The target is a putative quinol monooxygenase from Gammaproteobacteria, possibly a single domain of it: MSDVPYILLVNATVKPEYLTEVLEAAAVTLAHTLREPGCVAFHQTAYAQDPTHLCFFEYFASEAAHAEHMAQPYTQAFMTLLEGKLMSAPDMQRLTLAYAG

The starting design is a 77-residue minibinder: MSEEERIERVIEEAFERYGKFYTEKEVKEIREEIKKLLEKGLPPKEFVEKLDEMADKDNAKSFFYDMAAVLIVREFN

Modelled complex:
């Protein structure tokens, strides 16, 4: 009950020659991620005008739940697969739920 | 092993795992900032809070600082 949601917007631009491979791997990773008890929502999107620019909306029940996700073998395998295939390092933005207080 | 030594080991793991996404110049810059943070001798919770602040201030390196924070959270939970 002291758990605060841990919500991320993650941006990564994939080198065009690797886009299909990365999307296929992301789909496999997503299937596993959605079964994590701590994963509230996880959406893999791409910018409509630049399909190589991927954007992941990741909603975890807590910071610990996100850490558990990052520890999973399938998550680590996906991170390893990305090496050399991105235009630059990913970036990550922390989000909070927006509601009237 | 002391908390300080454990933090240092985790930081080296972060470089090993996630440094590969950055240029050598960027890695050097990150190491300089992390060294300043390590010199403060912060306990793990405060160290993570500072990493989160660094990620907020530097979008280009945010992935590194956030992933380092993840590894520290894991080490000390």
């Amino acid at each position: 009950m002291s758990d605060v949601p841990y919500i991320l917007l993650v941006n990564a631009t994939v080198k065009p020659e690797y886009l299909t491979e990365v999307l296929e791997a992301a789909a496999v990773t997503l299937a596993h991620t959605l079964r994590e008890p701590g994963c509230v929502a996880f959406h893999q999107t791409a910018y409509a005008q630049d399909p190589t620019h991927l954007c992941f909306f990741e909603y975890f029940a807590s910071e610990a739940a996100h850490a558990e996700h990052m520890a999973q073998p399938y998550t680590q395998a996906f991170m390893t697969l990305l090496e050399g295939k991105l235009m630059s390092a990913p970036d990550m933005q922390r989000l909070t739920l927006a509601y009237a207080g | 092993m002391s908390e300080e030594e454990r933090i240092e080991r985790v930081i080296e793991e972060a470089f090993e795992r996630y440094g590969k996404f950055y240029t050598e110049k960027e890695v050097k810059e990150i190491r300089e900032e992390i060294k300043k943070l390590l010199e403060k001798g912060l306990p793990p919770k405060e160290f993570v809070e500072k990493l989160d602040e660094m990620a907020d201030k530097d979008n280009a390196k945010s992935f590194f600082y956030d992933m380092a924070a993840v590894l520290i959270v894991r080490e000390f939970n």

The site on the target spans helical residues (including E63, A67, M70, A71, Q76, M79 and L82), strand residues (Y6, L8 and D91 through R94) and loop residues (including E83, L86, A89 and P90). Every structure and binding outcome described here comes from computational prediction, not measurement. Each trial makes one mutation in the binder and is compared with the best design so far.

## Trial 1: position 74

What does R74→L, in the binder's helix 4, do to the starting design?

Prediction: affinity is far higher. Arginine rests against the target's A71, while leucine reaches both A67 and A71. These alanines offer a small nonpolar surface, which probably suits a compact hydrocarbon side chain better than a long, charged one. L74 is carried forward.

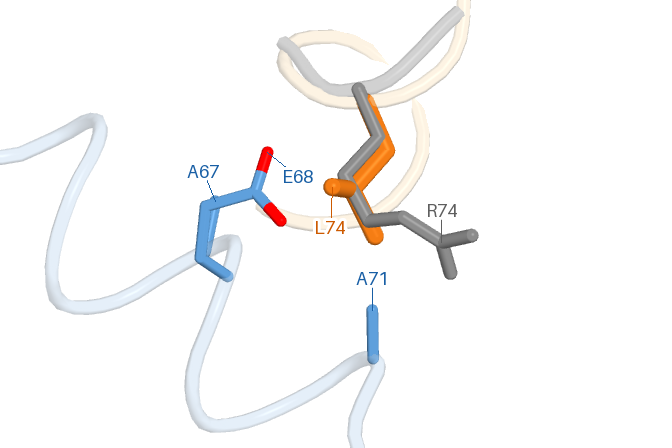
R74→L beside target A67, E68 and A71, with the old side chain gray, the new one orange and the target's residues blue. Only one of the repeated predictions is pictured each time, with dashes for its possible hydrogen bonds; the discussion ignores those that don't recur across predictions.

## Trial 2: position 20

Does leucine suit helix 1, as K20→L?

Prediction: the variant scores far below the best design so far. Lysine forms a salt bridge with the target's E83, which leucine only grazes. The hydrogen bond from binder Y18 to target Q76 also disappears. Leaving an acidic group without its positive partner is a likely cost.

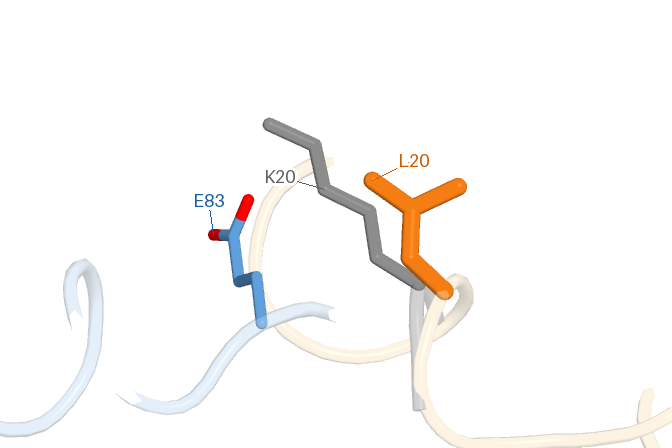
K20→L next to target E83.

## Trial 3: position 74

How does the larger side chain of L74→W fare?

Prediction: affinity is far lower. Tryptophan keeps contact with target A71 but loses A67, and binder Y18 loses its bond to target Q76. The broad, rigid ring seems unable to settle against both alanines, so L74 stays.

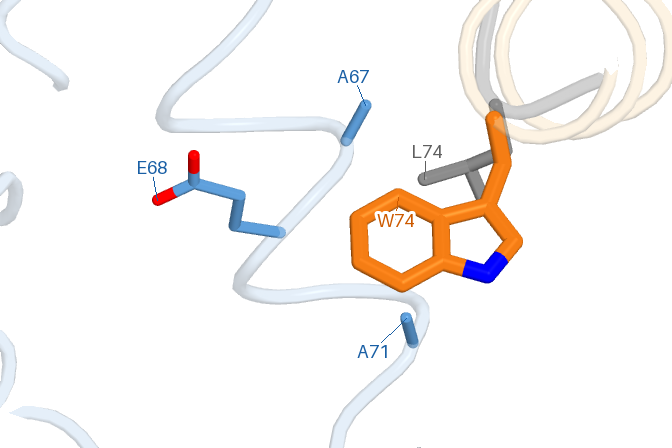
L74→W with target A67, E68 and A71.

## Trial 4: position 52

What happens with D52→W in helix 3?

Prediction: this design scores far below the best so far. Aspartate sits near the like charge of target E63 but forms a salt bridge with target R94. Tryptophan lies against both and against target Y6, giving up the salt bridge, and binder Y18 again lets go of Q76. Bulk apparently cannot replace polar pairing among these charged residues.

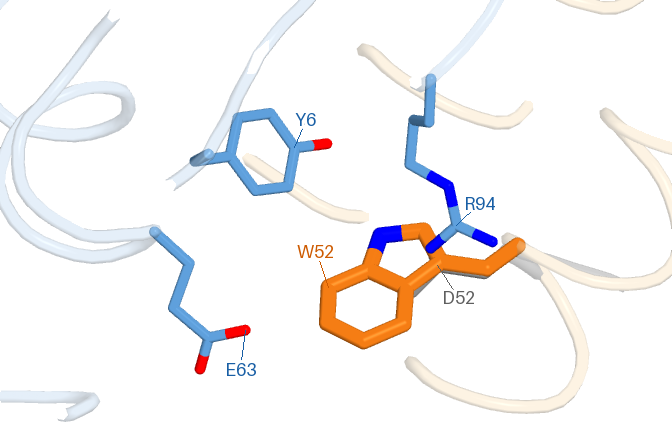
D52→W among target Y6, E63 and R94.

## Trial 5: position 77

Does N77→I, at the binder's C-terminus, matter?

Prediction: it scores far below the best design so far. Asparagine has no steady contact with the target, yet with isoleucine the binder cannot be placed reliably. The contacts do not explain this result.

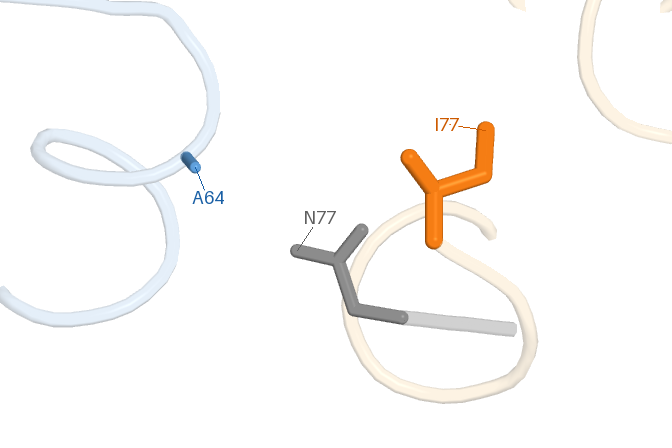
N77→I with target A64.

## Trial 6: position 74

What about the flexible side chain of L74→M?

Prediction: affinity is far lower. Methionine touches target A71 but misses A67, and binder R17 and Y18 both lose their hydrogen bonds to target Q76. Leucine's branched shape may matter as much as its nonpolar character.

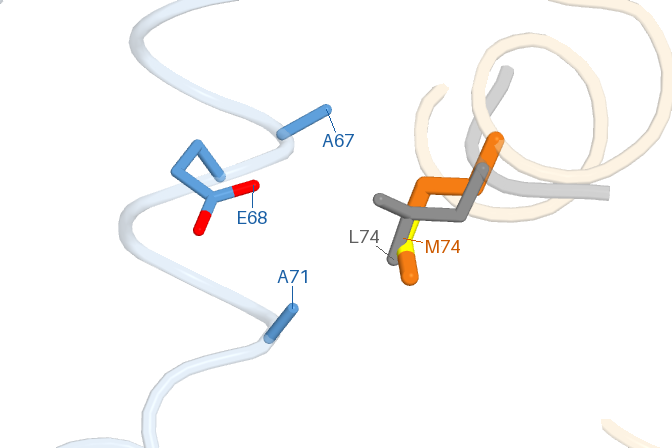
L74→M beside target A67, E68 and A71.

## Trial 7: position 63

How does F63→L, in the binder's helix 4, compare?

Prediction: the mutant scores far below the best design so far. Phenylalanine nestles against target M79, P90 and M92, whereas leucine reaches only P90 and M92. The smaller side chain probably leaves part of this hydrophobic patch unfilled.

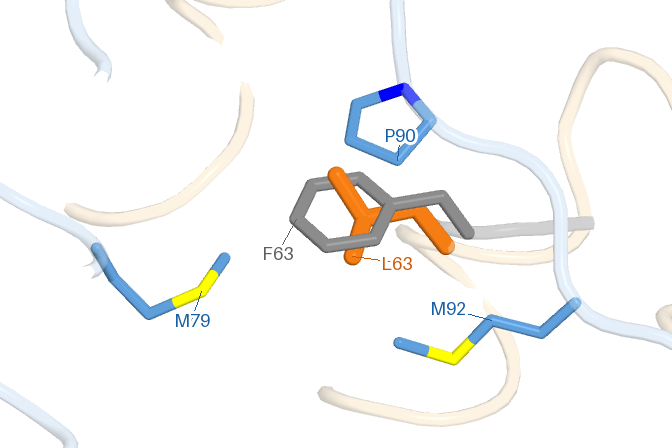
F63→L against target M79, P90 and M92.

## Trial 8: position 62

What follows from S62→L, one residue earlier in that helix?

Prediction: affinity is far lower. Serine hydrogen-bonds to the backbone of target M92, and with leucine no dependable binding arrangement emerges. A leucine side chain cannot form that bond, so it may leave a backbone group on the target's strand without a partner.

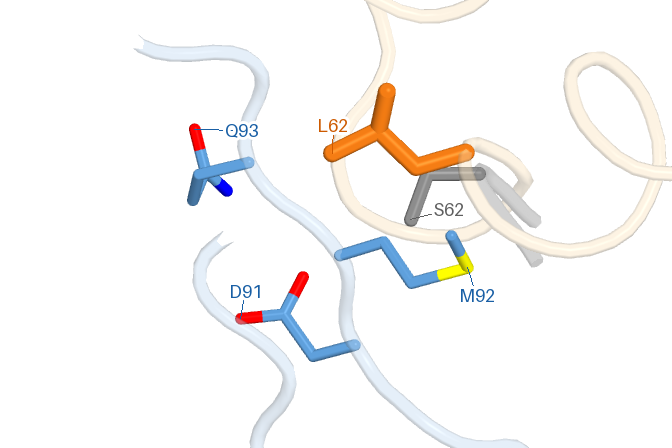
S62→L alongside target D91, M92 and Q93.

## Trial 9: position 63

What does adding a hydroxyl through F63→Y do?

Prediction: the design scores far below the best so far. Phenylalanine sits against target M79, P90 and M92, but the tyrosine variant's placement is too uncertain to assign contacts. A polar tip may be unwelcome in such nonpolar surroundings.

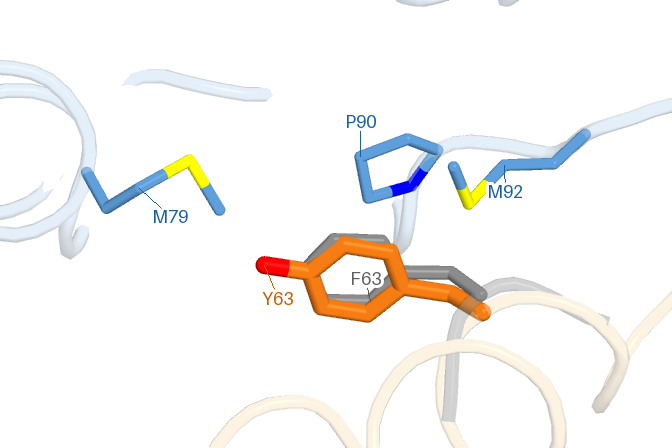
F63→Y with target M79, P90 and M92.

## Trial 10: position 63

And how does F63→I fare?

Prediction: affinity is far lower, and the modelled complex is again unreliable. Isoleucine is hydrophobic, but it is shorter and branches close to the backbone, so it plausibly cannot span target M79, P90 and M92 as the ring does. F63 remains.

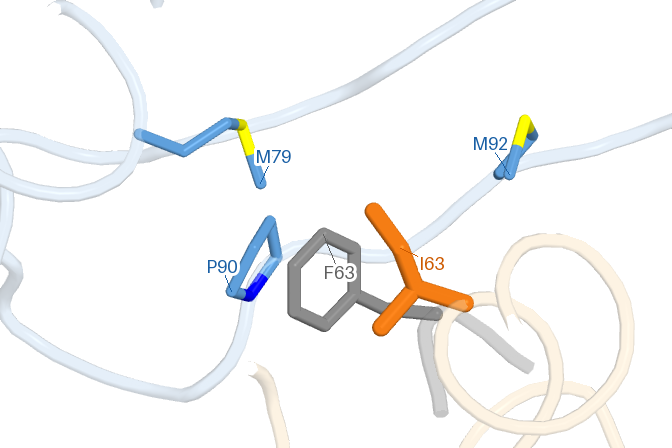
F63→I near target M79, P90 and M92.

## Trial 11: position 52

What does histidine bring to helix 3 in D52→H?

Prediction: affinity is higher. Aspartate's like-charge encounter with target E63 gives way to a hydrogen bond, and the histidine ring rests against target Y6 and R94. Binder D56 takes over the salt bridge with R94, while binder D66 loosens its contact with target M92. Unlike tryptophan, histidine bonds to E63, which may explain the difference. H52 is carried forward.

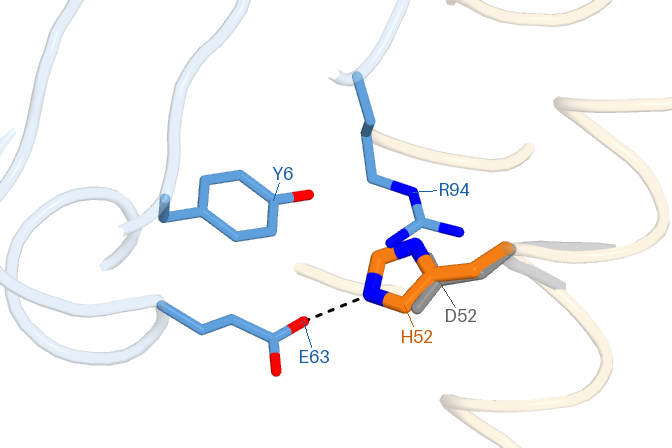
D52→H among target Y6, E63 and R94.

## Trial 12: position 66

What comes of reversing a charge in helix 4 with D66→R?

Prediction: the variant scores above the best design so far. Aspartate only brushes target M92 and R94. Arginine lies along both and hydrogen-bonds to the M92 backbone. These gains seem to outweigh placing a positive charge near R94, which loses its contact with binder H52 and its salt bridge with binder D56. R66 joins L74 and H52.

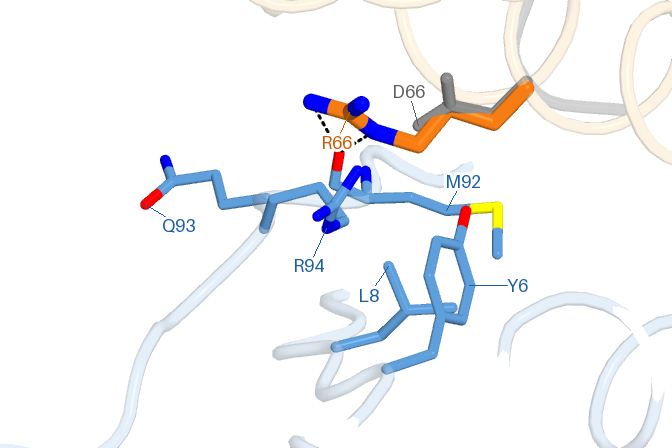
D66→R with target Y6, L8, M92, Q93 and R94.

## Trial 13: position 74

How does L74→M behave now that H52 and R66 are present?

Prediction: affinity is lower, though the gap is smaller than before. Methionine again keeps target A71 and loses A67. Seeing this in both backgrounds supports the inference that leucine's reach to A67 matters.

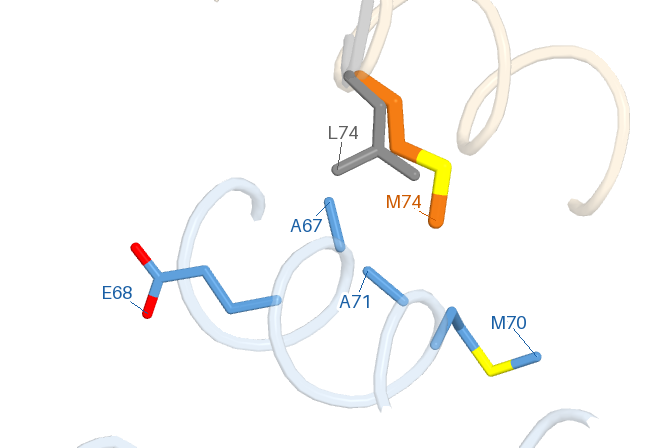
L74→M beside target A67, E68, M70 and A71.

## Trial 14: position 63

What does F63→Y do in this same background?

Prediction: it scores below the best design so far. This time tyrosine has a defined position, touching target M79, P90 and M92 just as phenylalanine does. The contacts alone do not account for the drop, though the cost of bringing a hydroxyl into a nonpolar patch could.

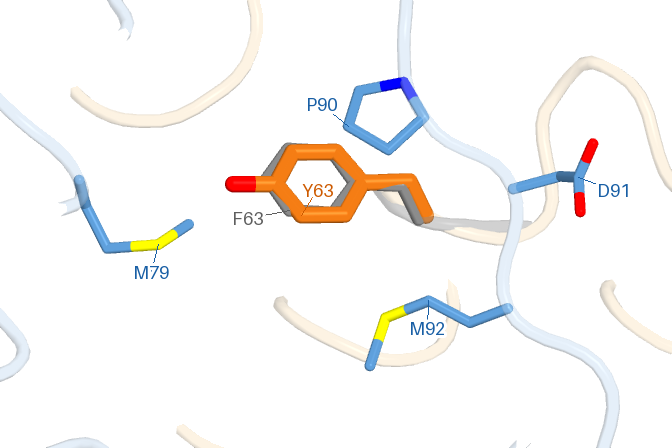
F63→Y against target M79, P90, D91 and M92.

## Trial 15: position 69

Does a polar group in helix 4, from A69→N, change anything?

Prediction: affinity is about the same. Alanine and asparagine both only skim target E63, so the amide appears to find no useful partner. A69 is kept.

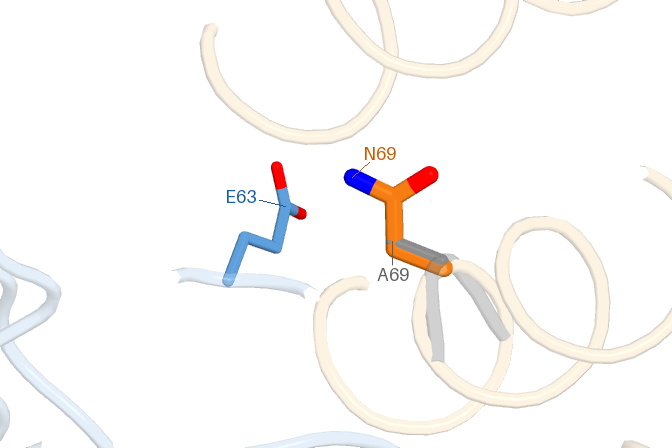
A69→N near target E63.

## Trial 16: position 17

What happens when R17→K exchanges one positive residue for another in helix 1?

Prediction: the two designs score roughly level. Arginine hydrogen-bonds to target Q76, while lysine makes only glancing contact with Q76 and E83. That bond therefore seems dispensable here, although R17 stays.

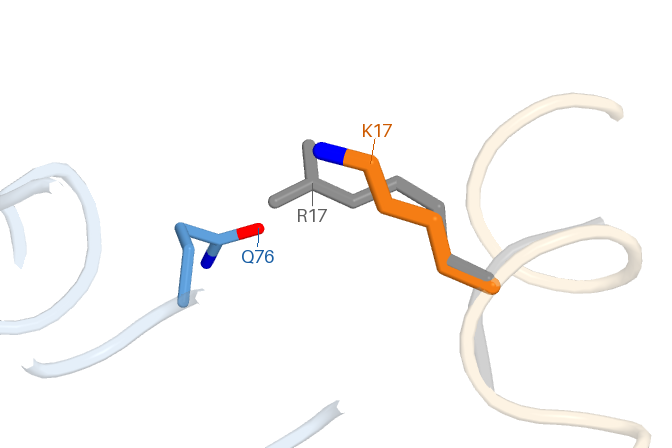
R17→K beside target Q76.

## Trial 17: position 73

What is the effect of lengthening a helix 4 side chain with V73→L?

Prediction: affinity is essentially unchanged. Valine touches target E63 and A67, and leucine keeps only E63. Meanwhile, binder F21 gains contact with target P90, and binder H52 settles against E63. The losses and gains may cancel, and V73 is retained.

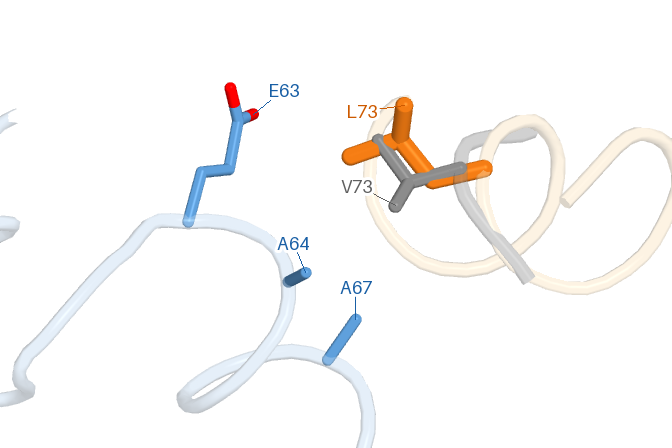
V73→L with target E63, A64 and A67.

## Trial 18: position 62

How does an amide compare with a hydroxyl in S62→N?

Prediction: the variant scores about even with the best design so far. Asparagine preserves the hydrogen bond to the target's M92 backbone, adds one to D91 and rests against both residues. However, binder N59 loses its own bond and contact with D91, so the interaction seems merely to change hands. S62 stays.

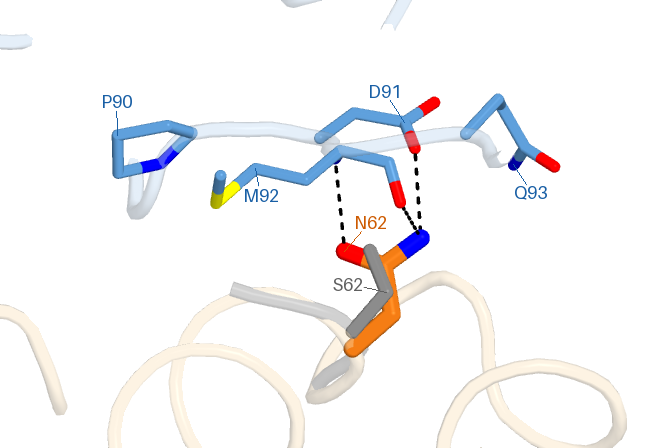
S62→N alongside target P90, D91, M92 and Q93.

## Trial 19: position 52

What does glutamine offer in H52→Q?

Prediction: affinity is lower. Like histidine, glutamine lies against target Y6 and hydrogen-bonds to E63, and it also bonds to Y6. Elsewhere, binder V73 loses contact with E63. The contacts do not clearly explain the decline, but histidine's compact, rigid ring may fit better than a flexible amide.

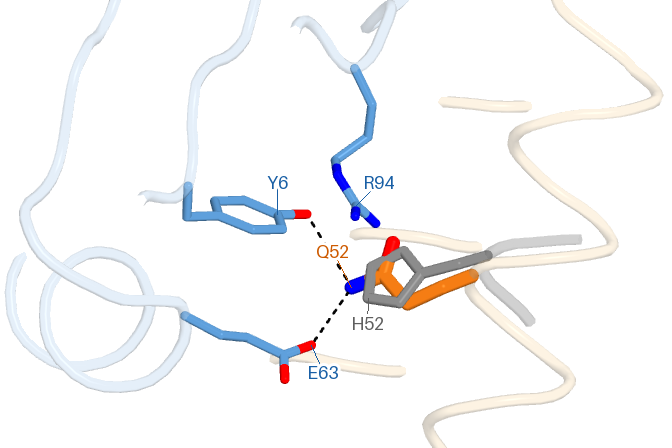
H52→Q among target Y6, E63 and R94.

## The resulting design

The best design overall carries D52→H + D66→R + R74→L: MSEEERIERVIEEAFERYGKFYTEKEVKEIREEIKKLLEKGLPPKEFVEKLHEMADKDNAKSFFYRMAAVLIVLEFN

Its predicted affinity is far higher than that of the starting design, and its interface is modelled with confidence.

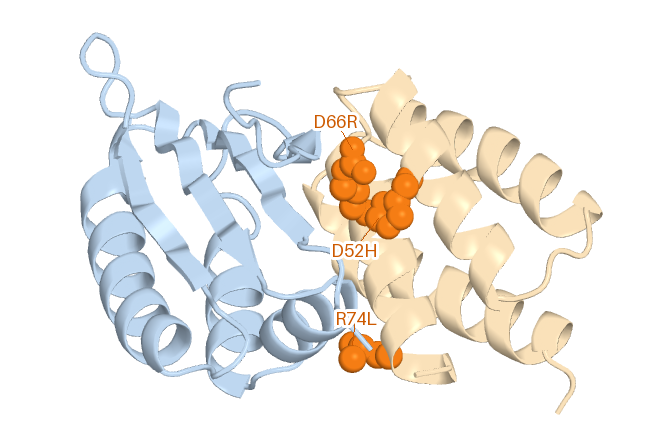
The whole final complex, with the target pale blue, the binder pale orange and the side chains that differ from the start as orange spheres.

## What this target wants

The predictions favor a closely fitted hydrophobic center. Binder F63 covers target M79, P90 and M92, and phenylalanine outscores leucine, isoleucine and tyrosine there. Binder L74 spans target A67 and A71, which arginine, tryptophan and methionine fail to do. Binder F21 lies against target M79, L82, E83, L86 and A89, while binder M67 and V70 flank target M70, although these positions were not varied.

Around that center, the predictions favor specific polar partners: lysine at binder position 20 for target E83, histidine at 52 for target Y6 and E63, and serine or asparagine at 62 together with arginine at 66 for the target's M92 backbone. Binder positions 17, 69 and 73 tolerate the modest substitutions tried, without predicted gain.

The changes to avoid are large nonpolar replacements for polar partners, as at binder positions 20, 52 and 62, and isoleucine at the C-terminus. Extra contacts alone do not ensure higher predicted affinity: a side chain does best when its shape and chemistry match the part of the target it faces.